Client: What chemical problem does this site pose for a nanobody?

Consultant: The target, a DUF4376 domain-containing protein from Rhizobiaceae, mixes greasy and charged side chains across helices, strands and a loop. A binder has to cover the nonpolar surface without stranding polar groups. All structures and outcomes here are model predictions, not measurements.

Client: Here are the sequences, numbered sequentially along each chain with no antibody scheme.

Target: MDIYNYHPDGGEYLGVSAADPDPLNSGAHLAPAFSTIIPPPDEREGFVRRFVDGAWGYSPEGEDETPPTEEPVVSVTMVSAELDRRLALGFDYNFGDERGTHHFGTTPQDMKRWTEEVTPLSQAYINMGQPGGRIGIKTETGPVFVTAAEWQLILLAAGAHRQPIYQAYFTLKDMAPIPADFATNPAYWP

Starting nanobody: QVQLVESGGGLAKPGGSLRLSCVATGTIISFGDTGWYRQAPGKDRELVAEIDFDDDTNYADSVKGRFTISRDDAKNAVYLQMSDLKSEDTAVYYCNIDFSGFAGFYVDNADYWGQGTRVTVSS

A model of the two together, with the target as the first chain:
Amino acid sequence: MDIYNYHPDGGEYLGVSAADPDPLNSGAHLAPAFSTIIPPPDEREGFVRRFVDGAWGYSPEGEDETPPTEEPVVSVTMVSAELDRRLALGFDYNFGDERGTHHFGTTPQDMKRWTEEVTPLSQAYINMGQPGGRIGIKTETGPVFVTAAEWQLILLAAGAHRQPIYQAYFTLKDMAPIPADFATNPAYWP
Amino acid sequence: QVQLVESGGGLAKPGGSLRLSCVATGTIISFGDTGWYRQAPGKDRELVAEIDFDDDTNYADSVKGRFTISRDDAKNAVYLQMSDLKSEDTAVYYCNIDFSGFAGFYVDNADYWGQGTRVTVSS
Repeated sequence: MDIYNYHPDGGEYLGVSAADPDPLNSGAHLAPAFSTIIPPPDEREGFVRRFVDGAWGYSPEGEDETPPTEEPVVSVTMVSAELDRRLALGFDYNFGDERGTHHFGTTPQDMKRWTEEVTPLSQAYINMGQPGGRIGIKTETGPVFVTAAEWQLILLAAGAHRQPIYQAYFTLKDMAPIPADFATNPAYWP
Repeated sequence: QVQLVESGGGLAKPGGSLRLSCVATGTIISFGDTGWYRQAPGKDRELVAEIDFDDDTNYADSVKGRFTISRDDAKNAVYLQMSDLKSEDTAVYYCNIDFSGFAGFYVDNADYWGQGTRVTVSS
């Protein structure tokens, strides 16, 4: 399958190549960045062919093909990485008793253990009419022992902690342009 | 930080009585199995009495009928009432809470110990 390559700065046609087969989908192909399956129009004297806004067009030769030097453009991928970093920082939970306050880790490994082991056990206790069932949890501030019912409250607190972080990500990723200080400006995050 | 603080030890005469107390901080004492152990000079530490989360008790044969364990959840404390004391009861008594018998998934240490209180029984 032919793909048509274009320069990332200004879209000038660079030539044709073959698309790689998609290893996950038989008969499908992968399109690299800065390429299209739309063929360029015929070459025209005095013009260069450019792919801009999803379409080919002609620009006169000698038009400035070097865009002004620009600050790095913030991508949605960069904002997604910042979202993941913030979601992994954990949160404080105050038990209001002799246990005090603990910092619950929310790294991918913590979330895997929550999903595979802790939450199903809590739910099993509750389903068996045993909301006082006891579960041991390792936190960043040491081990703590909780009831199955308390685990449900901790899950709600985790959701309340994470929801505003997701909302900040959703708001930022739709900005045009995404602010260069998105990661460090506290006004964007809860 | 889980801490267990024992008190109530001291000197007693044979046939006398003492009451040991253990107050916990950093955990809920009724969530685990709690108990008293003792260690006499030159001997291994041994179980004296244990009370589990359902209030079931277990005693060493050497203290049955003489010692009583109890727990006060409001004070976050466990007690050992010792009566009819014998010279063989001379030891350092340690409070313990043990969570290892429960569905604990992520703890490196499932039991905690106090620093001990000395009991001496002599004429």

Where does the binder sit?

Consultant: Its CDR1 reaches the target's D97–R99 loop and the strand residues R134, F145 and V146. CDR2 touches R134, while CDR3 spans the strands and the helix bearing E117 and L121. This is our first working design.

Client: What about G26T in CDR1 with F102Y in CDR3?

Consultant: The mutant ranks far worse, with no reliable pose. Binder G26 made a backbone hydrogen bond with target E98, and F102 lay against target R134. Branched threonine may strain a backbone suited to glycine, but the swaps are not separated here.

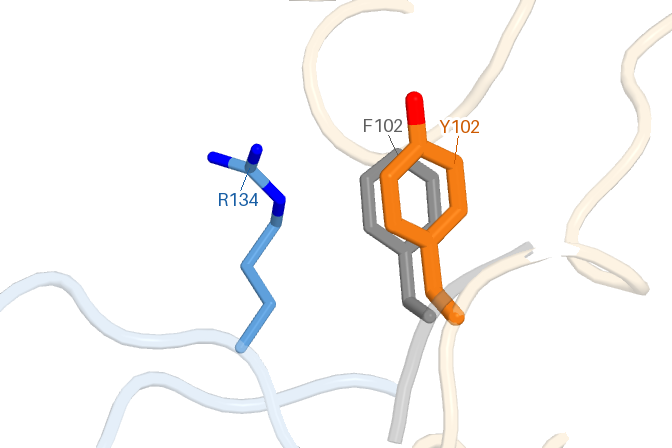
F102Y near target R134, overlaid on the earlier design's pose, with the old side chain gray, the new one orange and target residues blue. Here and below, any dashes link polar atoms that lie close in one sampled model; the description keeps to bonds found in a majority of the models.

Client: And T27A in CDR1 with Y112R in CDR3?

Consultant: That pair is predicted to be deleterious, and its placement is uncertain. Binder T27 only grazed target E98 and R99, as Y112 did target P143. Such faint contacts don't explain the decline.

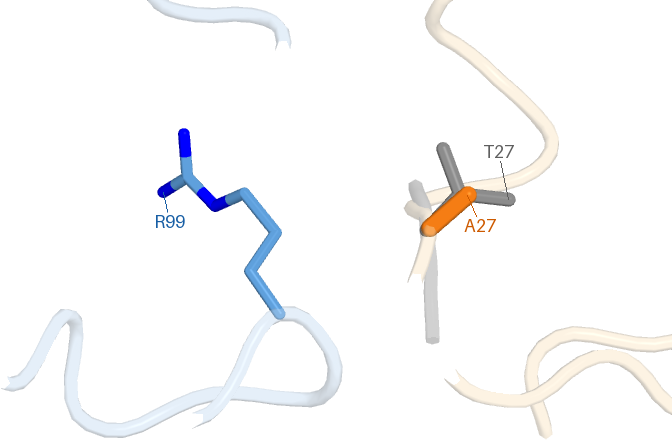
T27A beside target R99.

Client: What does F31Y alone do in CDR1?

Consultant: It ranks better and enters the working design. Binder F31 rested on target R134, F145 and V146, with a backbone hydrogen bond to R134. Tyrosine gives up the R134 contacts, keeps the others, reaches T147 and hydrogen-bonds to E150. Binder Y112 also settles against target F145. The likely advantage is a hydroxyl that meets a carboxylate while the ring still covers nonpolar surface.

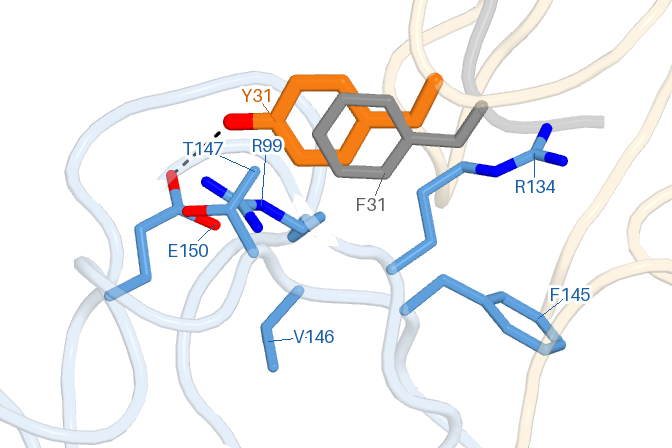
F31Y among target R134, F145, V146, T147 and E150.

Client: Suppose we combine Y31F with V107L in CDR3?

Consultant: Binding becomes far less likely, by the model, and no clear pose emerges. The reversion removes the hydroxyl that met target E150. Yet the starting design docked with F31, so leucine probably also fits poorly where V107 nestled against target G136, I137, P143 and F145.

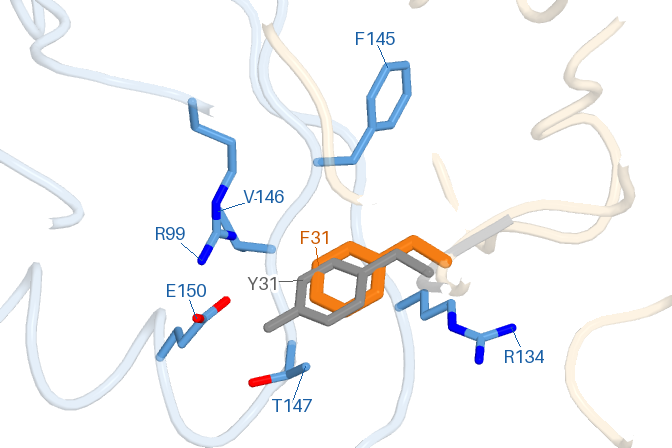
Y31F near target F145, V146 and E150.

Client: How about I28N in CDR1 with V107Y?

Consultant: These rank far worse, leaving no trustworthy pose. Binder I28 leaned on target D97 and R99, whose carbon stems can accommodate a nonpolar neighbour. Asparagine may lose that packing, or tyrosine may overcrowd valine's place on the strands.

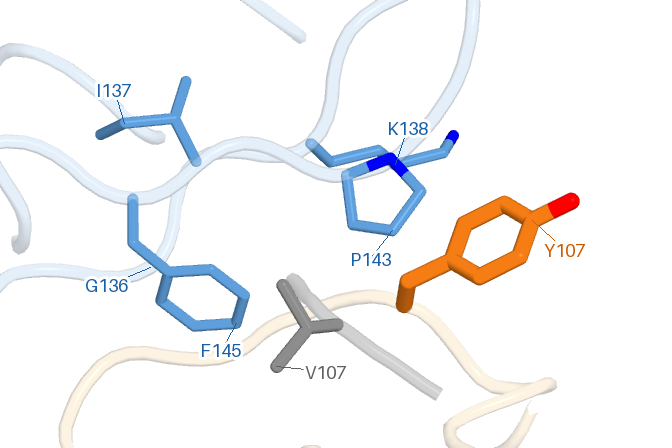
V107Y by target G136, I137, P143 and F145.

Client: What follows from F105E and Y112S, both in CDR3?

Consultant: The prediction is deleterious. Binder F105 covered target E117, V118 and L121. Glutamate retains V118, forms a salt bridge with R113 and hydrogen-bonds to the backbones of G136 and K138. Meanwhile binder S112 loses tyrosine's contact with target F145, and V107 leaves target I137. The new polar bonds apparently don't repay the lost packing.

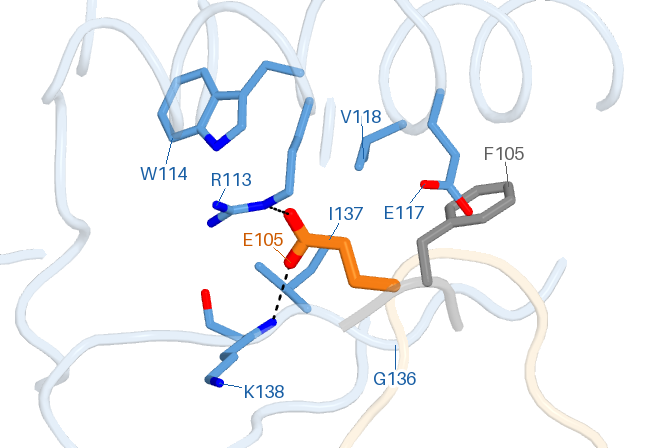
F105E among target R113, E117, V118, G136 and K138.

Client: And F102M with Y112N?

Consultant: This mutant ranks far worse and cannot be placed with confidence. It removes the binder's rings from target R134 and F145. Every mutant so far that replaces Y112 has suffered, though always with a second swap present.

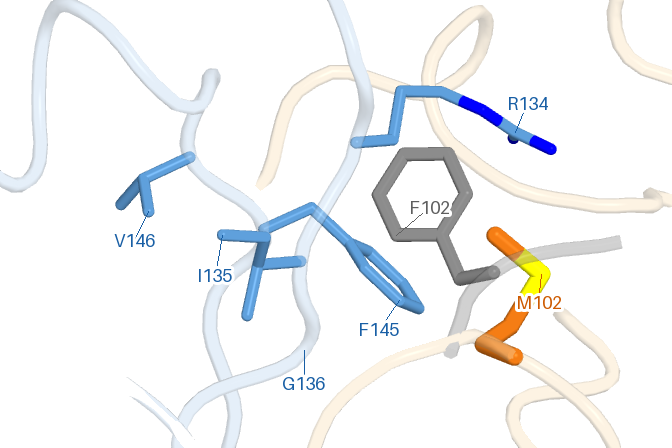
F102M near target R134, I135 and F145.

Client: What about V107I by itself?

Consultant: It is predicted to be neutral, so valine stays. Isoleucine still touches target G136, I137 and P143, but not F145. Elsewhere, binder A103 gains a backbone hydrogen bond with target R134, while Y31 slips off target V146. Keeping valine's branching next to the backbone may be why the extra carbon is tolerated.

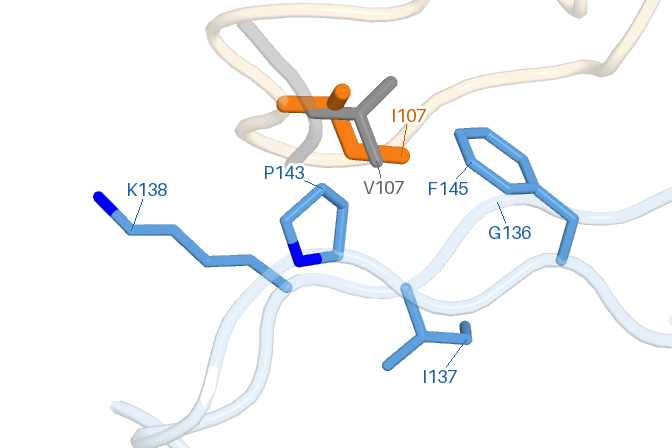
V107I against target G136, I137 and P143, with F145 nearby.

Client: Take G26N with F102Y.

Consultant: The ranking is essentially unchanged, and neither swap is kept. Binder N26 preserves the backbone bond to target E98, and T27 adds another. Y102 spreads from target R134 onto I135 and F145; binder A103 bonds to R134's backbone, but Y31 loses target V146. Tolerance of Y102 here casts suspicion on G26T earlier, although that mutant also lacked Y31. Asparagine adopts glycine-like backbone angles more readily than threonine does.

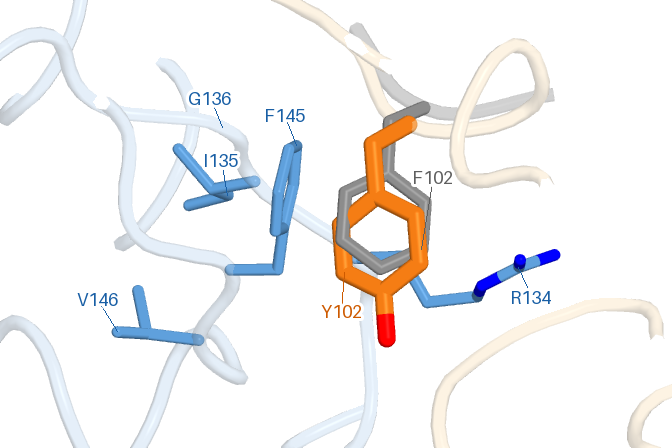
F102Y beside target R134, I135 and F145.

Client: What happens with Y31F and F102S?

Consultant: The model makes binding far less likely and settles on no dependable pose. The binder loses its hydroxyl for target E150 and its ring against R134. Since F31 was workable at the start, serine is plausibly too small or polar for position 102.

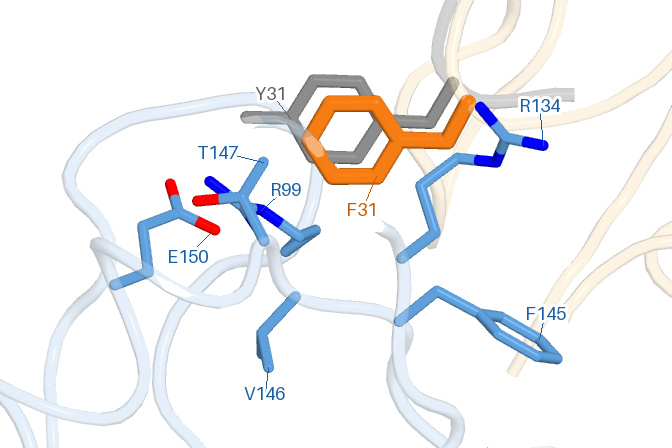
Y31F near target R134, F145 and E150.

Client: And G26H with F99W in CDR3?

Consultant: Strongly deleterious, by prediction, with the pose unresolved. Both swaps add bulk, one at the backbone bond to target E98 and one where binder F99 met target F145. Crowding at either could be responsible.

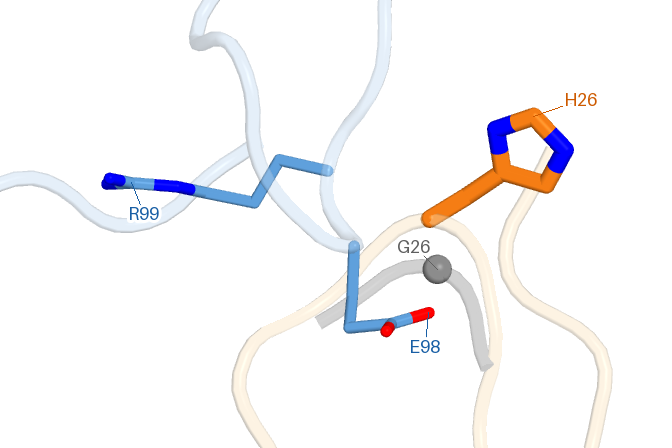
G26H beside target E98 and R99.

Client: What of G32D in CDR1 with F53L in CDR2?

Consultant: They rank far worse, without a convincing pose. Binder G32 had no lasting target contact, but may give its loop necessary room or flexibility. Leucine also removes the flat face that F53 presented to target R134.

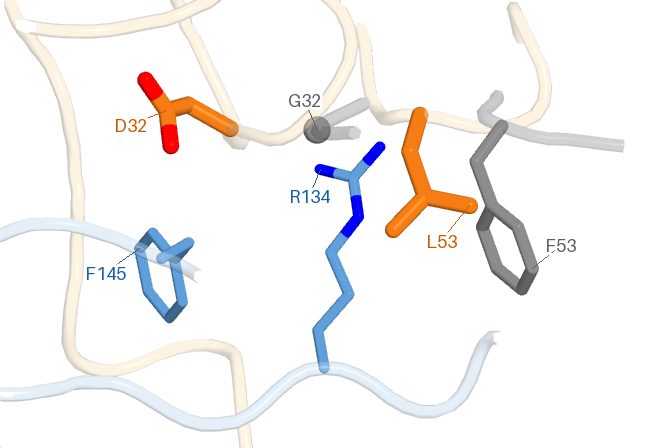
G32D and F53L near target R134 and F145.

Client: How do F102I and F105N fare?

Consultant: They rank far better, and both join the working design. Binder I102 extends from target R134 onto I135 and F145. N105 gives up phenylalanine's contacts with target E117 and L121, keeps V118, lies against K138 and hydrogen-bonds to the backbones of G136 and K138. Binder V107 loses target G136. E105 made those hydrogen bonds too, so they cannot be the whole explanation. A neutral amide near acidic E117, together with branched packing at 102, may suit the site, but neither swap earns the credit alone.

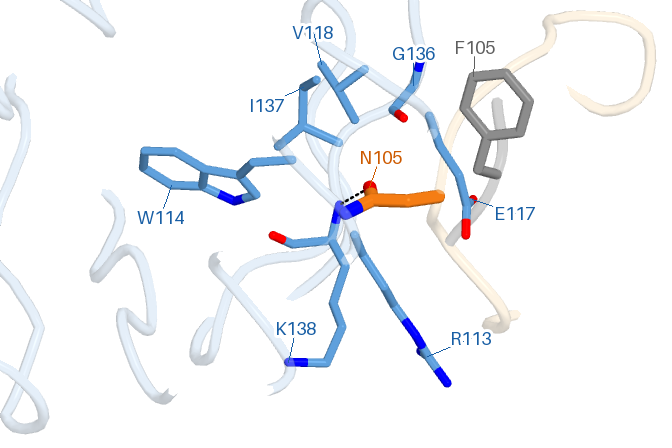
F105N among target E117, V118, G136 and K138.

Client: Then Y31L with N105S?

Consultant: That mutant is less likely to bind, by the model. Binder L31 keeps the backbone bond that Y31 makes to target R134 in the working design, and touches R134, F145 and V146, but loses T147 and E150. S105 retains the bonds to target G136 and K138, yet trades packing on V118 and K138 for R113. Either shorter side chain could account for the drop.

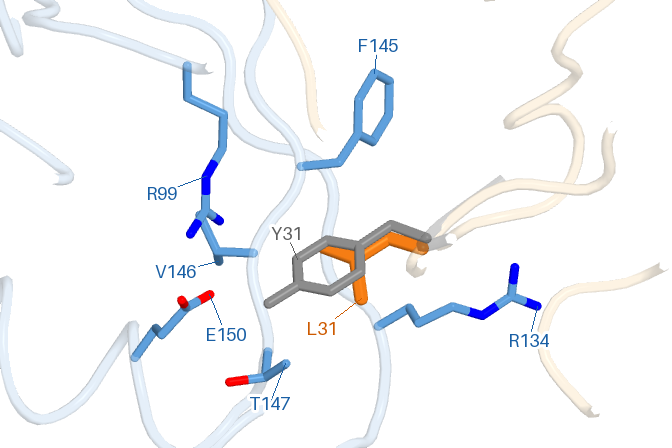
Y31L near target R134, F145, V146 and E150.

Client: And A103P with A110V, both in CDR3?

Consultant: The pair is predicted to be beneficial and is carried forward. Binder P103 keeps alanine's backbone bond with target G136 and adds contact with L121. V110 covers target P143 as well as the F145 that alanine touched. Both enlarge the nonpolar contact, and proline may also stiffen the loop, though their contributions are not separated.

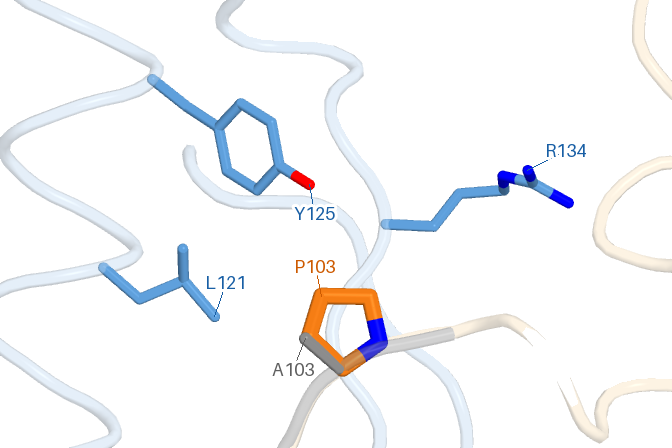
A103P near target L121, Y125 and R134.

Client: Which design comes out best overall?

Consultant: The one carrying F31Y, F102I, A103P, F105N and A110V. It ranks far better than the start and has a confidently predicted interface.

Final nanobody: QVQLVESGGGLAKPGGSLRLSCVATGTIISYGDTGWYRQAPGKDRELVAEIDFDDDTNYADSVKGRFTISRDDAKNAVYLQMSDLKSEDTAVYYCNIDFSGIPGNYVDNVDYWGQGTRVTVSS

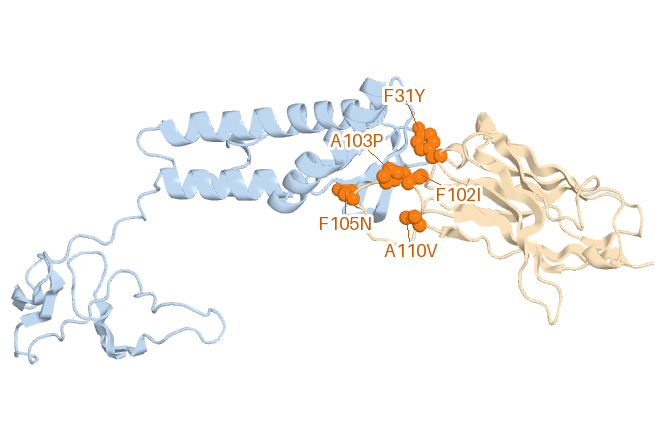
The final complex, with the target pale blue, the binder pale orange and side chains that differ from the start as orange spheres.

Client: So what does this target want?

Consultant: The predictions favor nonpolar cover over its strands, edged with hydrogen bonds. Binder Y31 supplies a ring for target F145 and V146 and a hydroxyl for E150. F99, I102, Y106 and V110 surround target F145, with Y106 having moved there from the helix. Binder F53 and I102 meet target R134, while G26 and I28 hold the D97–R99 loop. Compact P103 and neutral, polar N105 bond to the backbone around target G136 while touching the helix.

The model disfavors mutants carrying threonine or histidine at binder position 26, leucine or tyrosine at 107, serine or methionine at 102, or glutamate at 105, and those that give up Y31 or Y112. All those warnings come from paired swaps, so they mark risks rather than proven causes.